Target: Rrf2 family transcriptional regulator from Rhodospirillales.

Target sequence: MISQKAKYAFKALIFLSGRAEATVSIDDIAQSTGAPRKFLEHILLDLKAGGMVASRRGRNGGYGLAKPAGSISIGAVLRAIDGPIAPLSCISVNNYRRCDDCADEATCVVRPLFIDAYYVLLQVMDATTLADTLKPDRMRVKHVFSVL

Starting minibinder: SNAMDFLDALDALPKEYVRFIERWLRRKAAEAGLPSAAELGPEHLSPASYAEFRRELLAEVRRFFRKRGFEVD

Folding the sequences together gives this model.
Amino acid sequence: MISQKAKYAFKALIFLSGRAEATVSIDDIAQSTGAPRKFLEHILLDLKAGGMVASRRGRNGGYGLAKPAGSISIGAVLRAIDGPIAPLSCISVNNYRRCDDCADEATCVVRPLFIDAYYVLLQVMDATTLADTLKPDRMRVKHVFSVL
Amino acid sequence: SNAMDFLDALDALPKEYVRFIERWLRRKAAEAGLPSAAELGPEHLSPASYAEFRRELLAEVRRFFRKRGFEVD
């Protein structure tokens, strides 16, 4: 489910959320995340297109959060980076065979139950914010099961 | 930190989730005396039996996420 690109995106967002500055240079983000600079440039453009980060030009140029960490959904970040959220292709409706090494026959024949379980995962990701991941005790996802 | 714990959990989650569901399905089939998990699908169970397995699955999914630091209602 989580690509290397998405991992770097989350590291960048967590780093930006902890900074006092309105913007942070790409070099500082690259140093903090360990991401190659060219790769980070692509990530930040995708995050900007998704409305999670904003860029500035000039003397204090760089990147910052475009909205509060409490308004940045983990599910939205994943979609901006990797597209529709699917944990593994073996539970995908259209491309089930791509996860042959991890899937077995039982998984295939009980797909409706997997679809129900997958929907819960999507609701957890959509209800979880960047701010939730920064809390000292634990993340909190309210009302996920109220719709199931 | 809690944020790094979440990222580690999120990275591992797809494989853990699939394995959890697979193990649960195999166990439920064995408990029901069925030859395989293939018999747990809606094509092979009465609507009442399928609804019960669905309720049990969703309860286990709640537990799965609670153990991993998510609070679910």
């Amino acid at each position: 489910m989580i690509s290397q690109k998405a991992k770097y995106a989350f590291k960048a967002l967590i780093f930006l959320s902890g900074r006092a500055e309105a913007t942070v240079s790409i070099d500082d983000i690259a140093q903090s995340t360990g991401a190659p600079r060219k790769f980070l440039e692509h990530i930040l453009l995708d995050l900007k297109a998704g409305g999670m980060v904003a860029s500035r030009r000039g003397r204090n140029g760089g990147y910052g959060l475009a909205k509060p960490a409490g308004s940045i959904s983990i599910g939205a970040v994943l979609r901006a980076i990797d597209g529709p959220i699917a944990p593994l292709s073996c539970i995908s409706v259209n491309n089930y065979r791509r996860c042959d090494d991890c899937a077995d026959e039982a998984t295939c024949v009980v797909r409706p139950l997997f679809i129900d379980a997958y929907y819960v995962l999507l609701q957890v990701m959509d209800a979880t914010t960047l701010a939730d991941t920064l809390k000292p005790d634990r993340m909190r996802v309210k009302h996920v099961f109220s719709v199931l | 930190s809690n944020a790094m714990d979440f990222l580690d959990a999120l990275d591992a989650l797809p494989k853990e989730y699939v394995r959890f569901i697979e193990r649960w399905l195999r166990r439920k089939a064995a408990e029901a005396g069925l030859p395989s998990a293939a018999e747990l699908g809606p094509e092979h169970l009465s609507p009442a039996s399928y609804a019960e397995f669905r309720r049990e699955l969703l309860a286990e999914v709640r537990r799965f996420f609670r153990k991993r630091g998510f609070e679910v209602d």

All structures and binding outcomes here are computed predictions, with no affinity measurements behind them.

## Round 1: position 2

Mutating the binder from N to P at position 2 was predicted to strengthen binding. At the start of helix 1, N2 had only grazed the target's P136 and R138, whereas P2 packed against P136. The pose shifted, bringing binder A3, L10 and Y50 against target I14, I74 and P112, respectively. Proline suits the first turn of a helix, and the benefit may have come from this wider reseating. The variant became the running best.

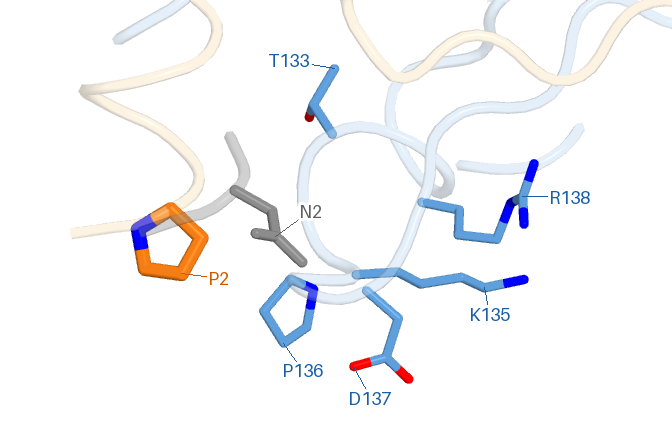
N to P at position 2 near target P136 and R138, with the old side chain gray, the new one orange and target residues blue. The close-ups each come from a single predicted structure, whose polar contacts are dashed; the description keeps to bonds found in a majority of the models.

## Round 2: positions 7 and 54

L to A at position 7 with R to Q at position 54 was expected to give a much weaker binder. L7 in helix 1 had packed on target F10 and K11, and R54 in helix 2 had formed a salt bridge with target D116. The variant could not be placed reliably, and losing either the bulk or the charge could have been responsible.

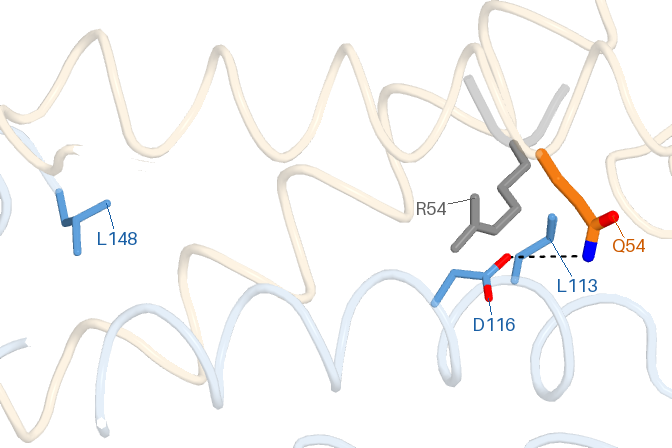
R to Q at position 54, with target L113, D116 and L148.

## Round 3: positions 58 and 70

Two alanine mutations, L to A at position 58 and F to A at position 70, were predicted to weaken binding sharply. L58 in helix 2 had touched target L148, while F70 in the tail had lain against target V124, M139 and V141. No dependable pose emerged, possibly because alanine left these hydrophobic surfaces uncovered.

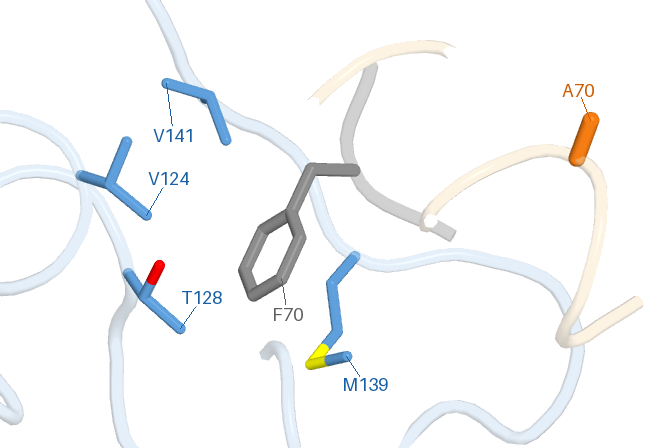
F to A at position 70, laid onto the earlier pose, with target V124, M139 and V141.

## Round 4: positions 11, 42 and 61

The combination of D to E at position 11, P to S at position 42 and V to T at position 61 was expected to be a weaker binder. E11 kept the salt bridge to target K7 but not the packing, and S42 in the central loop lost target V109. T61 still met target V120 and F145, though it brought a hydroxyl to a nonpolar patch. Helix 1 also lost contacts with target F10, I74 and A117. No single cause could be separated out.

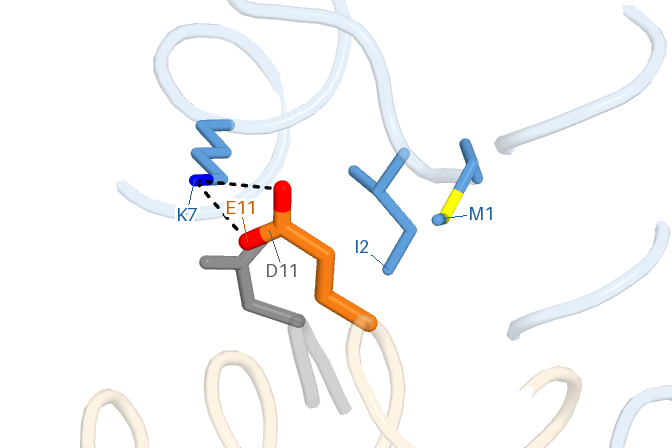
D to E at position 11, with target M1, I2 and K7.

## Round 5: positions 38 and 71

Predicted binding was essentially unchanged by A to G at position 38 and E to Q at position 71. Loop residue A38 had held no stable contact, and G38 only brushed target R98. Q71 still packed on target R140 but lost the salt bridge to it and the backbone hydrogen bonds to M139 and V141. These tail interactions seemed dispensable here. The running best stood.

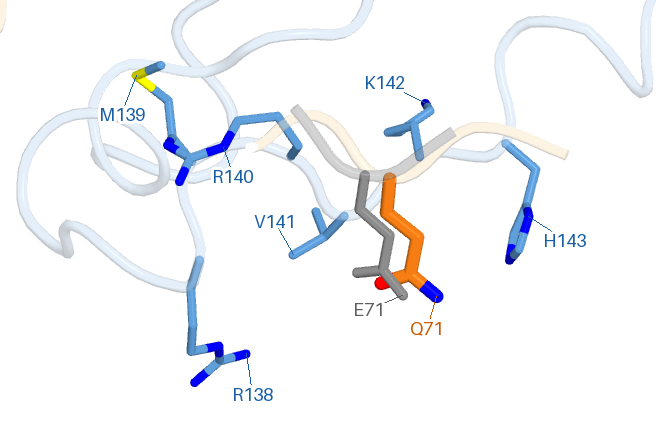
E to Q at position 71, with the target stretch from R138 to H143.

## Round 6: position 4

M to V at position 4 was predicted to weaken binding. M4 had packed on target K11, which V4 no longer held, and binder Y50 and G69 lost contacts farther away. Valine was probably too short, and its branched side chain is also less suited to a helix.

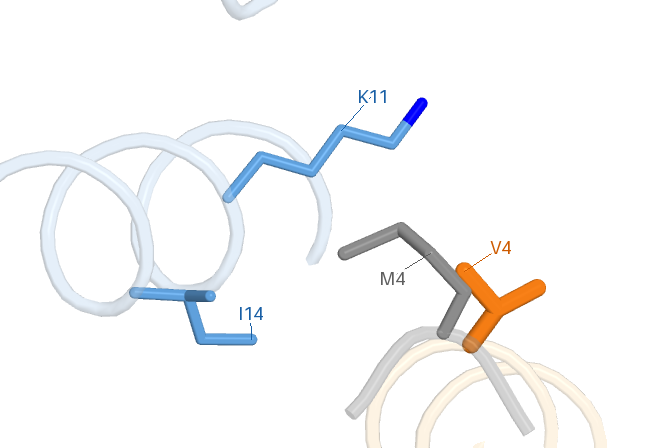
M to V at position 4, with target K11 and I14.

## Round 7: position 53

With F to Y at position 53, the design was expected to bind about as well as the running best. F53 in helix 2 had packed on target L113, and Y53 did not keep that contact. It apparently contributed little, and the mutation was not retained.

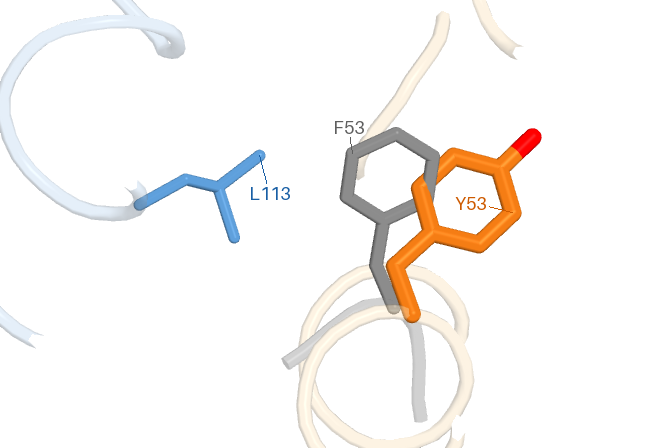
F to Y at position 53, beside target L113.

## Round 8: position 22

A charge reversal, E to R at position 22, was expected to make a weaker binder. E22 in helix 1 had scarcely reached target F114, whereas R22 packed on it and formed a salt bridge with target D101. Binder Y50 lost its contact with target P112, but the contacts did not clearly explain the decline.

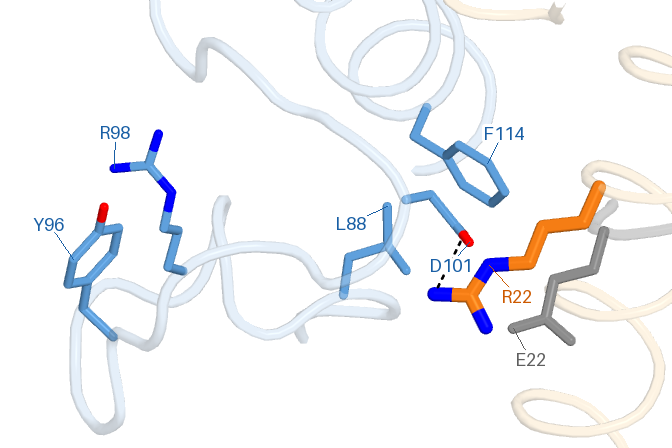
E to R at position 22, with target D101 and F114.

## Round 9: positions 14 and 69

P to F at position 14 and G to W at position 69 were together predicted to weaken binding greatly. P14 had rested on target M1, and G69 had made a backbone hydrogen bond with target M139. The variant's pose was uncertain. Either aromatic ring may have crowded the interface, or the turn into the tail may have needed glycine's flexibility.

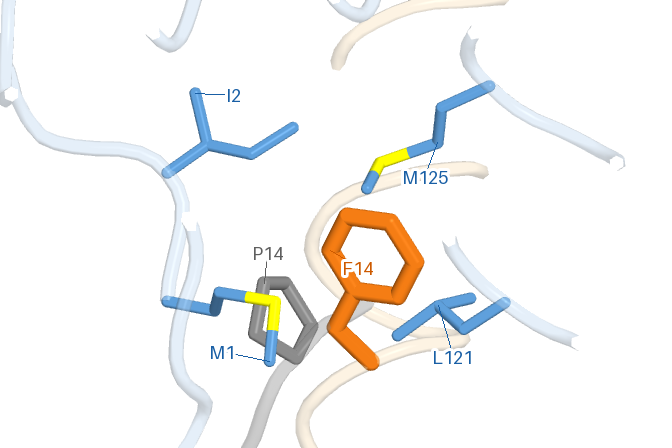
P to F at position 14, with target M1, I2, L121 and M125.

## Round 10: positions 7 and 26

Pairing L to Y at position 7 with R to W at position 26 gave a design expected to be a weaker binder. L7 had packed on target F10 and K11, while R26, also in helix 1, had no lasting target contact. Again there was no reliable pose. Together with round 2, this hinted that leucine fitted position 7 well, although neither round changed it alone.

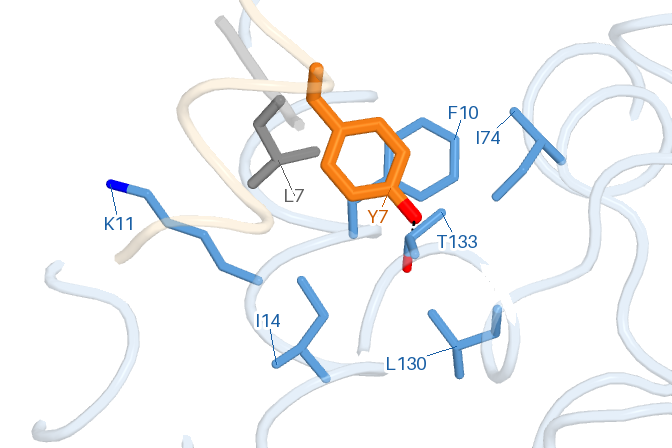
L to Y at position 7, with target F10, K11 and I14.

## Round 11: positions 3 and 14

A to L at position 3 with P to Q at position 14 was predicted to strengthen binding greatly. A3 had touched only target I14, but L3 also reached F10 and T133. Q14 kept the contact with target M1 and added L88 and L121. The pose shifted, and binder D11 gained a hydrogen bond to the backbone of target I2, while binder L10 lost some packing. Fuller hydrophobic coverage and removal of a proline within helix 1 were both plausible causes. Both mutations entered the running best.

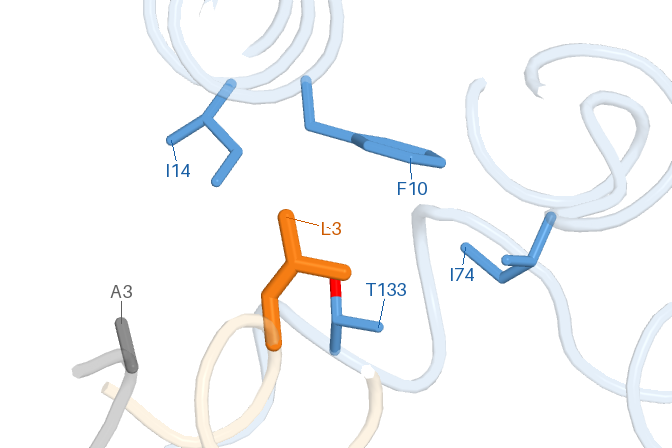
A to L at position 3, with the old binder laid onto the new pose, near target F10, I14 and T133.

## Round 12: position 62

R to S at position 62 made little difference to predicted binding. R62 in helix 2 had packed on target F145, which S62 hardly reached, and binder D73 gained a backbone hydrogen bond with target V141. The long side chain appeared optional, but the running best kept it.

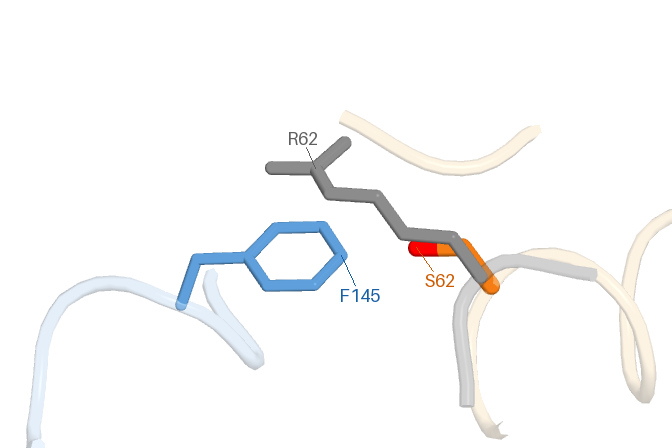
R to S at position 62, beside target F145.

## Round 13: positions 24, 38 and 42

W to F at position 24, A to S at position 38 and P to S at position 42 left expected binding about level. F24 in helix 1 packed on target L113 as W24 had. S38 lost a backbone hydrogen bond to target R97, and S42 traded packing on target T107 for a glancing contact with V109. The central loop seemed tolerant, and none of the mutations was adopted.

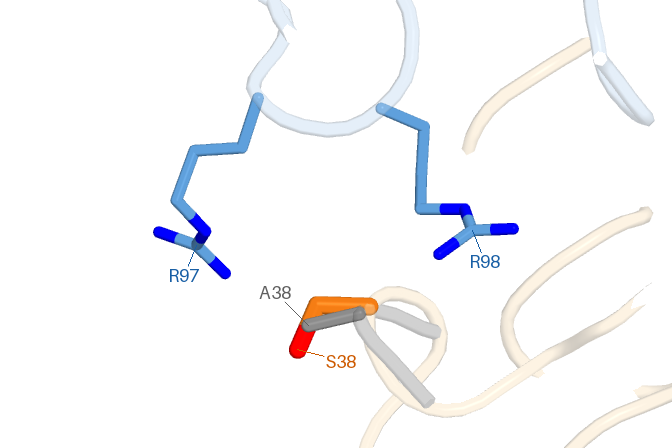
A to S at position 38, with target R97 and R98.

## Round 14: positions 39 and 50

E to Q at position 39 with Y to L at position 50 was predicted neither to strengthen nor to weaken binding. The loop's faint contact with target R97 disappeared. Y50 had hydrogen-bonded to the backbone of target V109 and packed on P112 and L113, whereas L50 only skimmed L113. The contacts did not explain why this cost so little. The running best was unchanged.

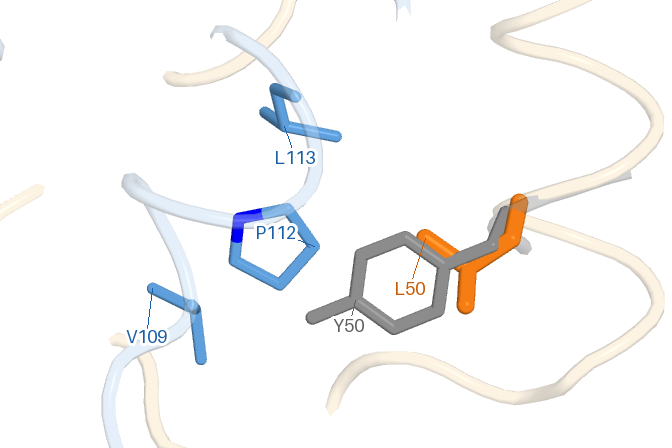
Y to L at position 50, with target V109, P112 and L113.

## Round 15: positions 11, 38 and 53

A variant carrying D to Y at position 11, A to L at position 38 and F to L at position 53 was expected to be a weaker binder. Y11 packed on target M1, I2 and I85 but lost the hydrogen bonds D11 had made to the M1 and I2 backbone. L38 lost the bond to target R97, while L53 stayed on target L113. The pose moved, taking binder L3 off target F10 and I14. Those losses around helix 1 may have outweighed the new packing.

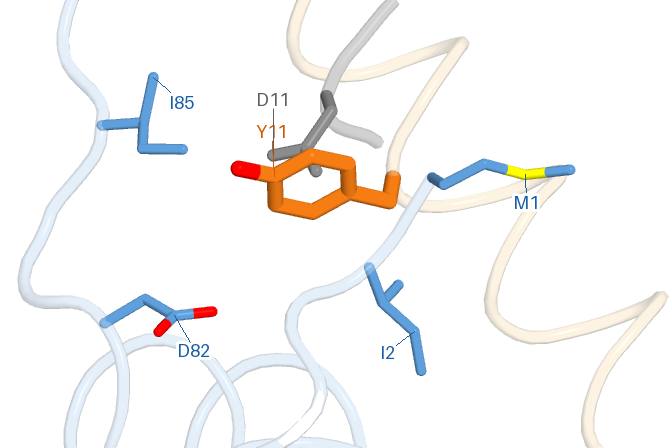
D to Y at position 11, with target M1, I2 and I85.

## Round 16: positions 22 and 38

No appreciable change in binding was predicted for E to L at position 22 with A to S at position 38. L22 gave up the packing of E22 on target V93, and S38 lost the bond to target R97, barely reaching Y96. These contacts looked peripheral, and the running best stayed.

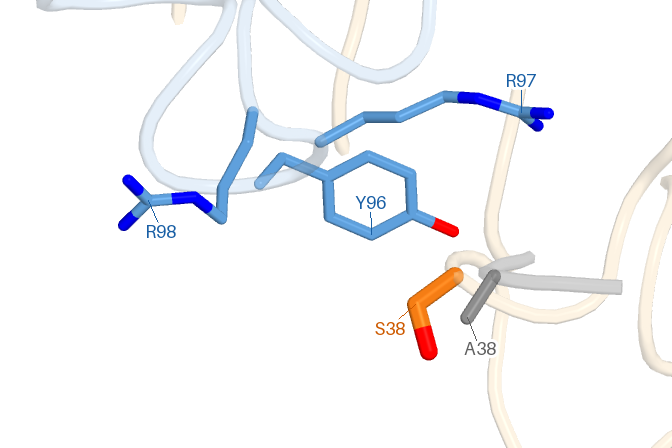
A to S at position 38, with target Y96, R97 and R98.

## Round 17: positions 4, 17 and 46

M to F at position 4, Y to L at position 17 and S to T at position 46 were jointly predicted to strengthen binding. F4 packed on target K7 and K11 as M4 had. L17 kept the packing on target L88 and A117 without the tyrosine's hydrogen bond to the A117 backbone. Loop position 46 had no steady contact before or after, and binder L13 gained target L121. Helix 1 may have fitted more snugly, though no mutation could be credited alone. All three were kept.

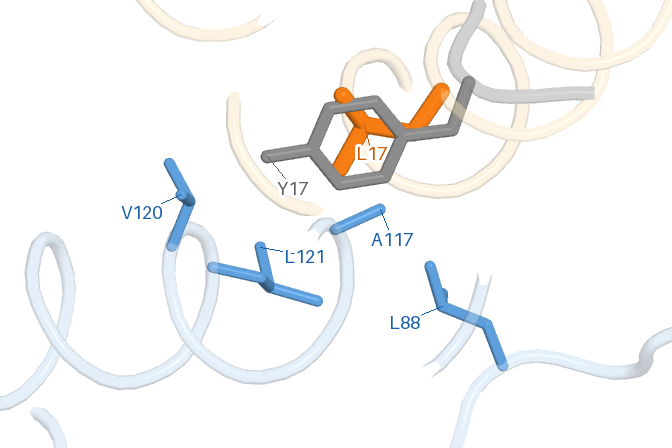
Y to L at position 17, with target L88, A117 and L121.

## The final design

The best design overall combined the mutations of rounds 1, 11 and 17. It was expected to be a much stronger binder than the start, and its interface was modelled with confidence.

Final sequence: SPLFDFLDALDALQKELVRFIERWLRRKAAEAGLPSAAELGPEHLTPASYAEFRRELLAEVRRFFRKRGFEVD

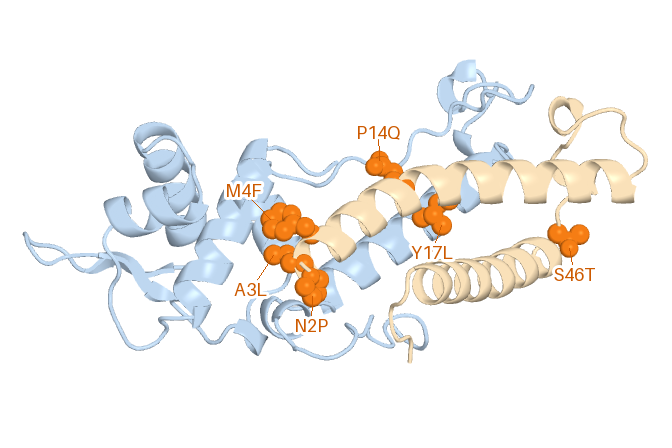
The final complex, with the target pale blue, the binder pale orange and side chains that differ from the start as orange spheres.

## What this target wants

The predictions favored broad hydrophobic coverage by helix 1. Binder L3 and L7 met the target's F10 patch, and L10, L13 and L17 lay along target M125, L121 and A117. Position 4 suited methionine or phenylalanine against the aliphatic stems of target K7 and K11. The preferred designs also had P2 at the helix start, D11 bonding to the target's N-terminal backbone, and Q14 against target M1 and L88.

On helix 2 and the tail, the predictions supported keeping R54 opposite target D116, nonpolar L58 and V61 against V120 and F145, and G69 and F70 beside R138 to V141. This evidence came from combined mutations, so each individual assignment remained tentative.

The predictions argued against valine at binder position 4 and arginine at 22. Less certainly, they disfavored replacing L7 or D11, trimming L58 and F70 to alanine, and placing aromatics at 14 and 69. Positions 24, 38, 39, 42, 50, 53, 62 and 71 each tolerated a substitution without improvement, so the computed gains pointed mainly to the fit of helix 1.